Working through nanobody edits against a DUF6314 family protein

The target was a DUF6314 family protein from Rhodobacterales, and the sequence used may be just one domain of it. The site was an exposed stretch of beta strand with its neighbouring strands and loops, a surface mixing charged side chains with aromatic and aliphatic ones. The binder was a 119-residue nanobody (VHH). All structures and binding outcomes here were computed, and none was measured.

Target sequence: MSAFQGRWLFRRQVCDSNGVVTARAEGTLSFTPDRDGLEAMEISDLRLPGQAPIRGERRTLWRQDGAGIAVFFGDGRPFHRFDPSAEQPGARHDCAPDLYRVIYDFSAWPIWSSCWRVTGPRKDYVMRSRHARDSAALASDGESGQDKKNRQETWEWPEQ

Starting nanobody: QVQLQESGGGLVQAGGSLRLSCAASGSTVEPTKMGWYRQAPGKLRELVAAIFKDDLKLYADSVKGRFTISRDNAKNTVYLQMNSLKAEDTAVYYCNAEIVRNDRLYDYWGQGTQVTVSS

The two are predicted to dock like this:
Amino acid sequence: MSAFQGRWLFRRQVCDSNGVVTARAEGTLSFTPDRDGLEAMEISDLRLPGQAPIRGERRTLWRQDGAGIAVFFGDGRPFHRFDPSAEQPGARHDCAPDLYRVIYDFSAWPIWSSCWRVTGPRKDYVMRSRHARDSAALASDGESGQDKKNRQETWEWPEQ
Amino acid sequence: QVQLQESGGGLVQAGGSLRLSCAASGSTVEPTKMGWYRQAPGKLRELVAAIFKDDLKLYADSVKGRFTISRDNAKNTVYLQMNSLKAEDTAVYYCNAEIVRNDRLYDYWGQGTQVTVSS
């Protein structure tokens, strides 16, 4: 868990069920010590076509839970749990009326990614985020977006 | 029936602060989103800030760093702390709640509360 500590730069794409990019975001994700775990503060600039930028913020609390990591919202409600050492780390979270599912990829550490699939009455989208440590992110982005998309689209979603 | 009750508006000098409150009543289902929109004369209603059930907070670029949205889940109440107010913040502020029931989205709006920032 301590390997996450510090400041990360990220880029994010949101795609609808047809694979069309409907939003892009970039920002920072900062992990700082909090009790016996970490506090994660995400700050994003969200860009929607034809609209002014929107600032997004979300705080989560990360706690060691055996071999896994338990993640909570900033107000202490449970969010999800994943095992970072699993072959394909992932989780499911019911946020009625929506279902959130995530797959993490730590295989290229310290570059790591998340892919969230969100489904519900008014939602059907995939949100992909790629993270790099602050000192390296913009200078080291050498892979094409198509290559990253192809690799991520082969993920299997968790059943639970 | 769902009702939204706003409070906290008024007249304030530039650089000052106000805190808006909005209490939702009449629903047993937690809103998926609560937030604040504003409308100045001759302009379209625009998002100011929103807070989602998953604790995501969104802010219009014009208010980031000055306004803070928060909520009390036990009271179904959302708050907007407005600091460093500018004349351009003058508007009627409307509380909004989105509730999903039976796979349908219902939007509820307050009556609005006037915020006036004098130079």

Numbering runs sequentially along each chain and follows no antibody scheme. Each mutant was compared with the parent, meaning the best design up to that point.

1. Asp54Val changed a CDR2 residue that formed a salt bridge with the target's Arg58, hydrogen-bonded to the same arginine through its backbone, and lay against Phe73. Once it was introduced, the predicted interaction strengthened, and this mutant became the parent. Valine gave up the salt bridge but kept the backbone bond, and it nestled among the target's Phe73, Cys95 and Tyr100. Those side chains make a largely nonpolar patch, where burying a carboxylate would be costly. Covering the patch with a small hydrophobic group was probably worth more than the lost charge pair.

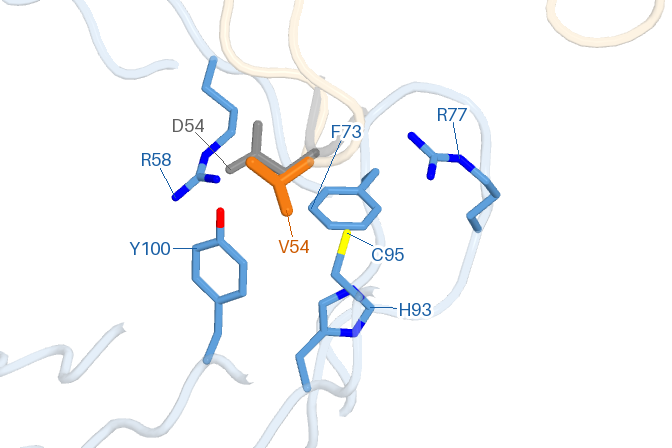
Asp54Val is shown near the target's Arg58, Phe73, Cys95 and Tyr100, with the old side chain in gray, the new one in orange and target residues in blue. Here and below, any dashes link polar atoms that lie close in one sampled model; some don't hold up in repeat predictions, and the text doesn't count them.

2. Phe52Thr replaced a CDR2 aromatic that had no consistent contact with the target. The thing to know about this edit is that it improved predicted binding, so it was carried forward alongside Val54. Threonine made no lasting contact either, which leaves the gain unexplained by the contacts. A smaller, beta-branched residue may have helped the adjoining loop settle into its binding shape, but that is a guess.

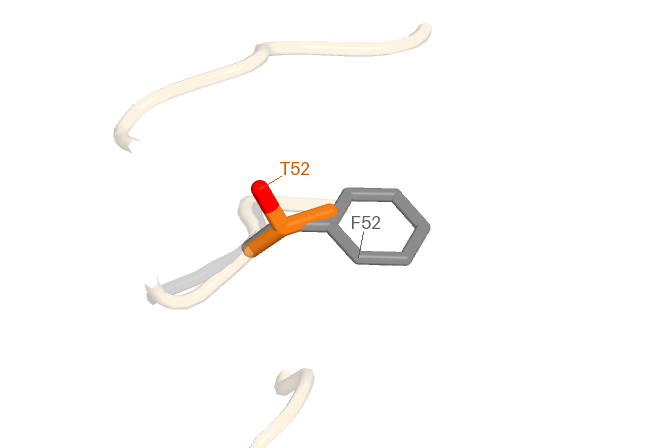
Phe52Thr is shown by itself, with no target residue near enough to draw.

3. Tyr59Phe removed the hydroxyl from a CDR2 residue that paired backbone to backbone with the target's Arg55 and rested against both Arg55 and Glu57. Against the target, the Phe59 form was predicted to perform about on a par with the parent, so tyrosine stayed. Phenylalanine kept the backbone bond and the Glu57 contact, although it no longer leaned on Arg55. Apparently neither the hydroxyl nor that extra packing contributed much.

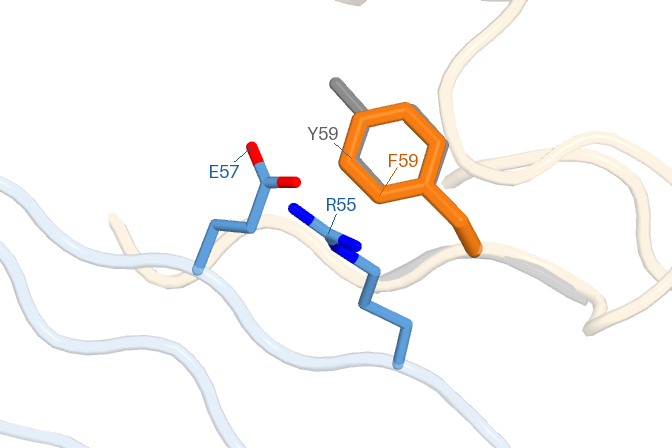
Tyr59Phe is shown beside the target's Arg55 and Glu57.

4. Leu56Met swapped a branched CDR2 side chain, which lay against the target's Arg58, for a longer and more flexible one. Judged against the parent, it conferred no real change in predicted binding and was not kept. Methionine spread across the target's Gly56, Glu57 and Arg58, but touching more residues brought no advantage. An arginine has a hydrocarbon stem beneath its charged tip, and either side chain could plausibly cover that well enough.

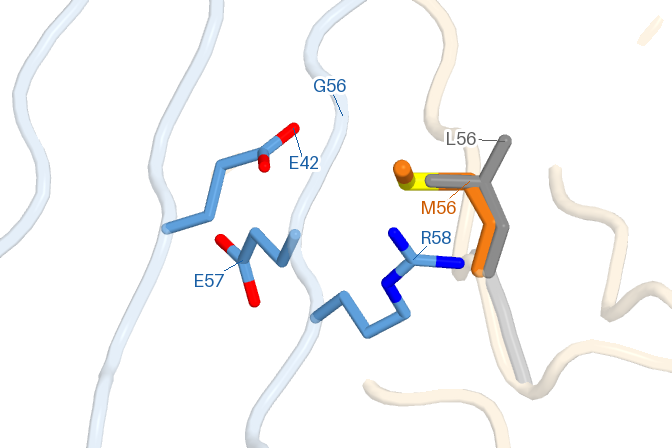
Leu56Met is shown with the target's Gly56, Glu57 and Arg58, plus Glu42.

5. Leu56Thr put a shorter, partly polar residue in place of the same leucine that rested on the target's Arg58. With this edit in, the modelled interaction weakened sharply, and the parent kept its leucine. Threonine only grazed the target's Glu57 and Arg58. Set beside the methionine result, this suggested that the position needed enough nonpolar length to reach the target strand and lie across it.

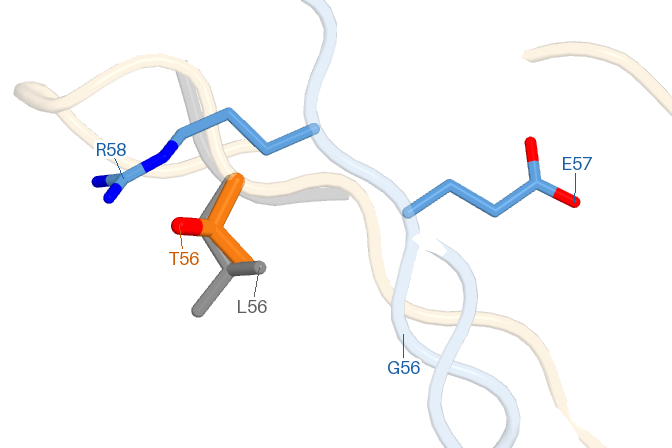
Leu56Thr is shown next to the target's Gly56, Glu57 and Arg58.

6. Asp55Thr removed a CDR2 carboxylate that sat against the target's Phe73 and close to the like charge of Asp75. This edit turned out to weaken the predicted interaction greatly, and it was dropped. The mutant could not be placed on the target with confidence, so there were no new contacts to interpret. Any relief of repulsion was evidently outweighed. The aspartate may have supported the CDR2 turn, or its charge may have suited the target's nearby Arg59 and Arg77.

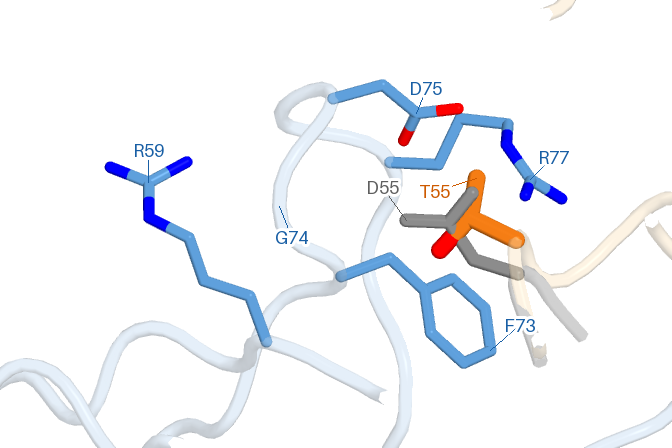
Asp55Thr is overlaid on the parent's pose, near the target's Arg59, Phe73, Gly74, Asp75 and Arg77.

7. Asp103Ser trimmed a CDR3 residue that touched the target's Pro121. The Ser103 form performed about as well as the parent in the prediction, and the parent stayed as it was. Serine touched Pro121 too. A proline offers no charged partner for a carboxylate, so this looked like a peripheral contact that either small polar residue could supply.

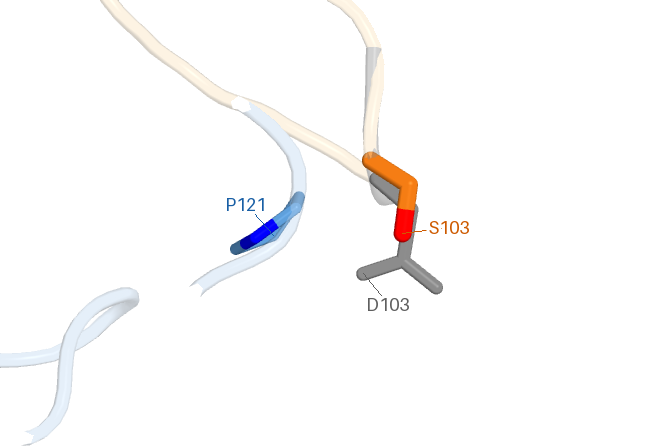
Asp103Ser is shown beside the target's Pro121.

8. Tyr59Thr took away the aromatic ring that lay over the target's Arg55 and Glu57, at the position whose backbone paired with Arg55. Relative to the parent, it conferred diminished predicted binding and was set aside. The backbone bond survived, but both packing contacts disappeared, and elsewhere the binder's Lys75 came close to the similarly charged Arg77 of the target. Since phenylalanine had been tolerated, the likeliest loss was the ring's broad contact with Glu57, though the new charge repulsion may have contributed.

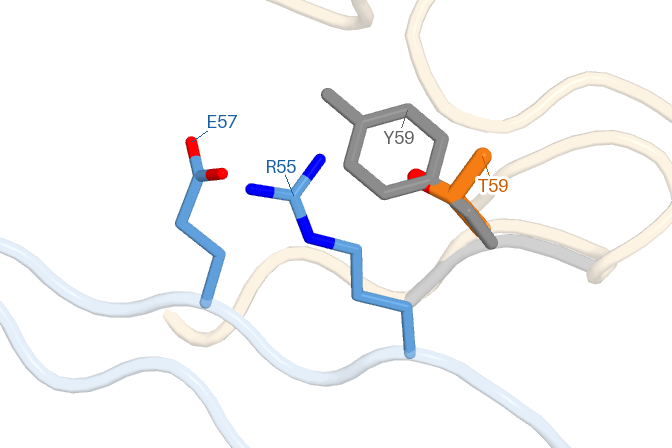
Tyr59Thr is shown with the target's Arg55 and Glu57.

9. Glu30Ile made a hydrophobic residue out of a CDR1 glutamate that had no persistent target contact. Once isoleucine was introduced, the computed interaction strengthened, and the new parent carried Ile30, Thr52 and Val54. Isoleucine settled against the target's Arg77, and several other contacts shifted. The binder's Asp55 gained a hydrogen bond to the backbone of the target's Gly74, its Leu56 reached the target's Gly56, and its framework Arg71 formed a salt bridge with the target's Asp75. In CDR3, Val100 lost a contact with the target's Pro121. Glutamate might seem the natural partner for an arginine, but it had not been engaging this one. The gain probably came from nonpolar contact with Arg77 together with a slightly better seating of the whole binder.

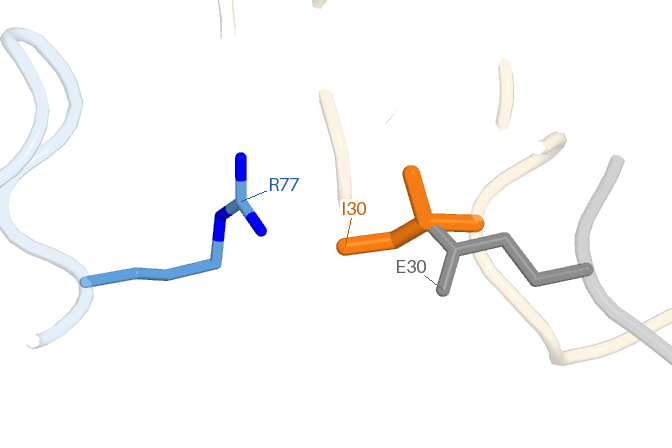
Glu30Ile is shown beside the target's Arg77.

10. Asp55Asn exchanged the CDR2 aspartate for a neutral residue of nearly the same shape. In this parent, the aspartate touched the target's Phe73, hydrogen-bonded to the Gly74 backbone and remained near Asp75. The main point about this edit is that it severely weakened the predicted interaction, so aspartate stayed. No reliable binding arrangement emerged for the mutant. With both threonine and asparagine faring so poorly, size and general polarity seemed insufficient. The carboxylate itself probably mattered, whether as a hydrogen-bond acceptor or as a negative charge on an arginine-rich surface.

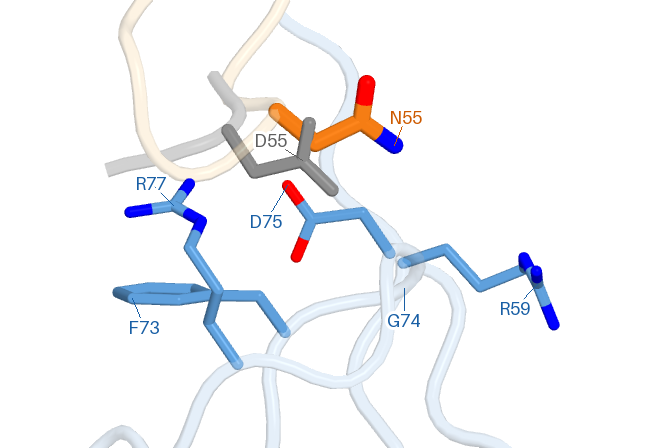
Asp55Asn is superimposed on the parent's pose, with the target's Arg59, Phe73, Gly74, Asp75 and Arg77 drawn.

11. Leu105Gln introduced a polar side chain at a CDR3 position that lay against the target's Arg122 and hydrogen-bonded to it through the backbone. Against the target, the Gln105 form was predicted to roughly match the parent, and it was not adopted. Glutamine preserved both interactions. The backbone bond needed no particular side chain, and glutamine was presumably long enough to lie along the arginine as leucine had.

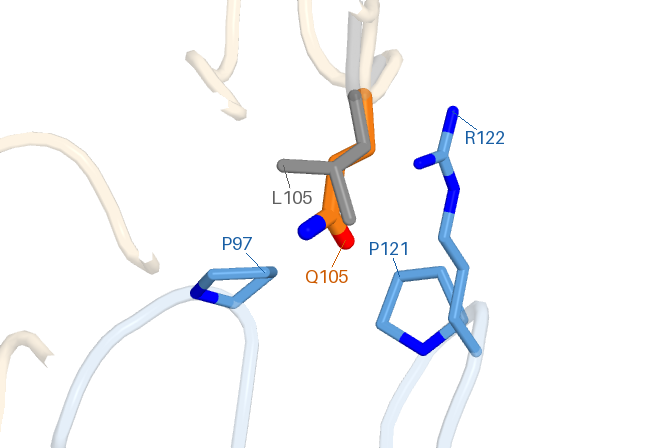
Leu105Gln is shown near the target's Pro97, Pro121 and Arg122.

12. Leu56Ser placed a small hydroxyl side chain where the CDR2 leucine now covered the target's Gly56 and Arg58. Judged against the parent, it conferred much poorer predicted binding and was discarded. The model gave no trustworthy placement for this mutant. The result agreed with the threonine one, and the likely explanation was again that a short polar group could not replace leucine's nonpolar cover over the strand.

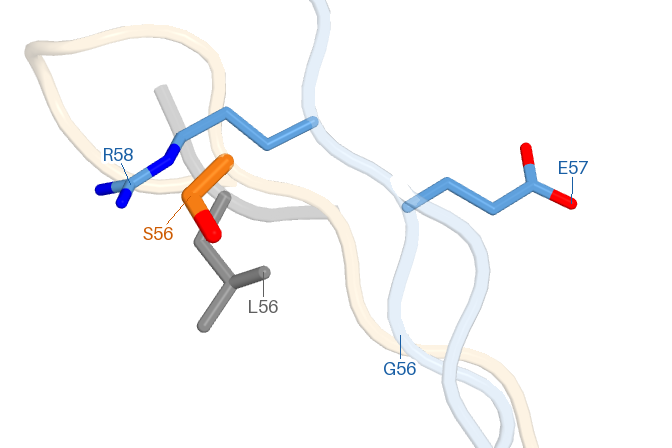
Leu56Ser is laid onto the parent's pose beside the target's Gly56, Glu57 and Arg58.

13. Leu58Arg put a long, positively charged side chain at a CDR2 position that had been in hydrophobic contact with the target's Ile54. After this edit, the predicted interaction became far weaker, and leucine was retained. How the mutant would sit on the target remained uncertain. In the parent's arrangement, arginine would have faced Ile54 with the target's Leu46 and Leu48 nearby, a greasy setting with little to compensate a charge. That mismatch was the probable cause, although one substitution could not separate charge from size.

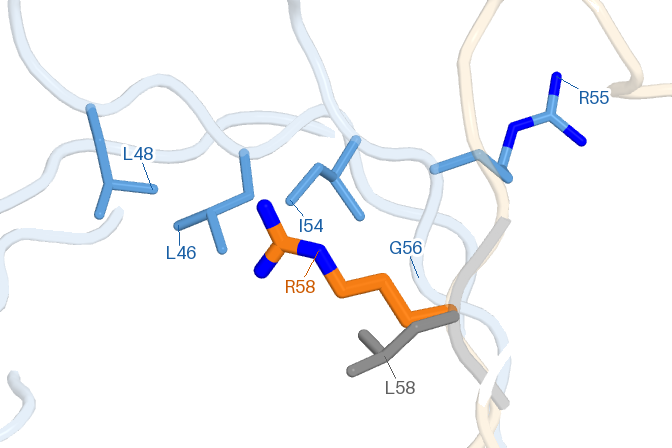
Leu58Arg is overlaid on the parent's pose, near the target's Leu46, Leu48, Ile54, Arg55 and Gly56.

14. Tyr59Phe was tried again, now in the parent containing Ile30, where the tyrosine still paired with the backbone of the target's Arg55 and lay over Arg55 and Glu57. What mattered about the edit was that it left the predicted interaction essentially alone, so it was not carried forward. Phenylalanine again kept the backbone bond and the Glu57 contact while losing the packing against Arg55. The binder's Lys64 also ceased to sit near the like charge of Arg55, with no evident benefit. The hydroxyl thus appeared dispensable in both backgrounds.

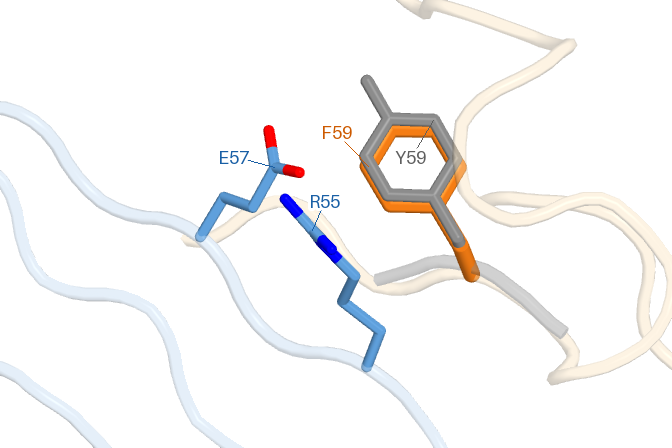
Tyr59Phe is shown in the Ile30 background with the target's Arg55 and Glu57.

15. Val54Ile added one carbon to the CDR2 residue that sat among the target's Phe73, Cys95 and Tyr100 and made a backbone hydrogen bond to Arg58. The Ile54 form performed level with the parent in the prediction, so valine stayed. Isoleucine made the same set of contacts. The patch seemed to have room for the extra carbon, but valine may already have covered the useful surface.

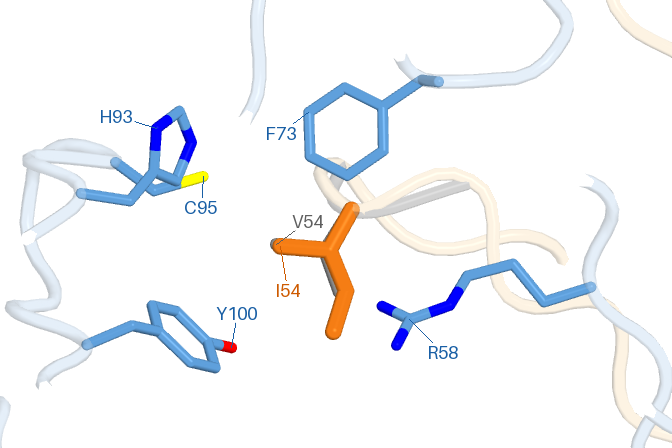
Val54Ile is shown among the target's Arg58, Phe73, His93, Cys95 and Tyr100.

16. Leu56Gly removed the CDR2 side chain that lay across the target's Gly56 and Arg58. Compared with the parent, it conferred greatly diminished predicted binding and was not kept. Glycine merely brushed the target's Glu57 and Arg58, and the binder's Ile30 lost its contact with Arg77. Glycine adds no hydroxyl, so missing nonpolar bulk was the simplest explanation shared by all three small replacements. The lost CDR1 contact hinted that leucine also helped to position the binder as a whole.

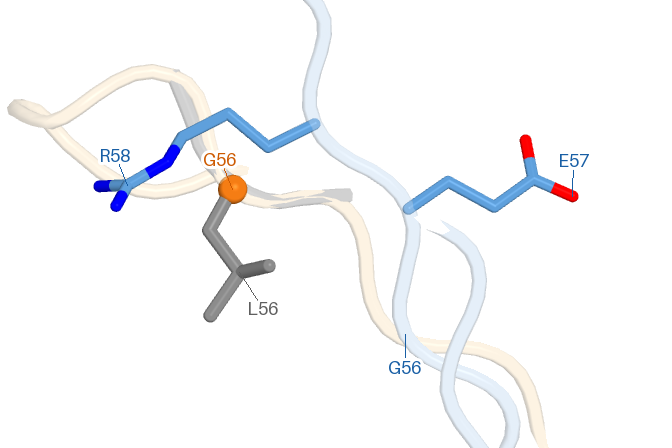
Leu56Gly is shown next to the target's Gly56, Glu57 and Arg58.

The best design overall was mutant 9, combining Glu30Ile, Phe52Thr and Asp54Val. It was predicted to bind far better than the starting nanobody, and its interface was modelled with confidence.

Final nanobody: QVQLQESGGGLVQAGGSLRLSCAASGSTVIPTKMGWYRQAPGKLRELVAAITKVDLKLYADSVKGRFTISRDNAKNTVYLQMNSLKAEDTAVYYCNAEIVRNDRLYDYWGQGTQVTVSS

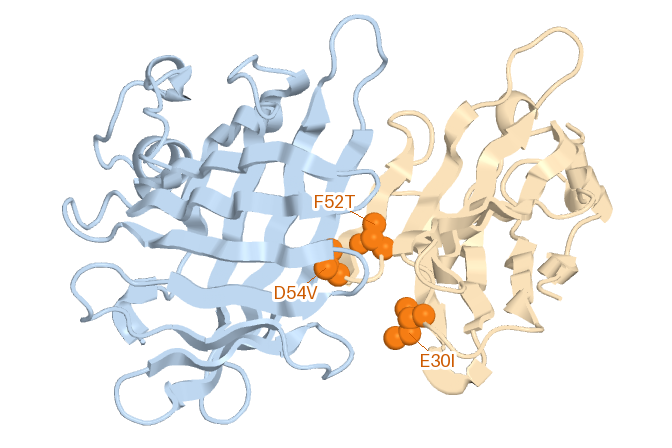
The whole final complex is shown with the target in pale blue, the binder in pale orange and the side chains that differ from the start as orange spheres.

Taken together, the predictions favored a binder built around CDR2, with the backbones of its Lys57 and Tyr59 pairing with the target's Glu57 and Arg55. On that scaffold they favored valine or isoleucine at binder position 54 for the Phe73, Cys95 and Tyr100 patch, aspartate at 55, leucine or methionine at 56, leucine at 58 against the target's Ile54, and an aromatic ring at 59. Isoleucine at 30 added contact with the target's Arg77, and threonine at 52 was preferred to phenylalanine for reasons the contacts did not reveal. In CDR3, positions 103 and 105 each tolerated the one replacement tried. The modelled contacts of the binder's Lys53, and the salt bridges from its Arg71 to Asp75 and from its Glu98 and Asp107 to Arg122, were never tested by editing those residues. The predictions argued against returning to aspartate at 54, neutralizing 55, shortening 56, putting arginine at 58 or removing the ring at 59.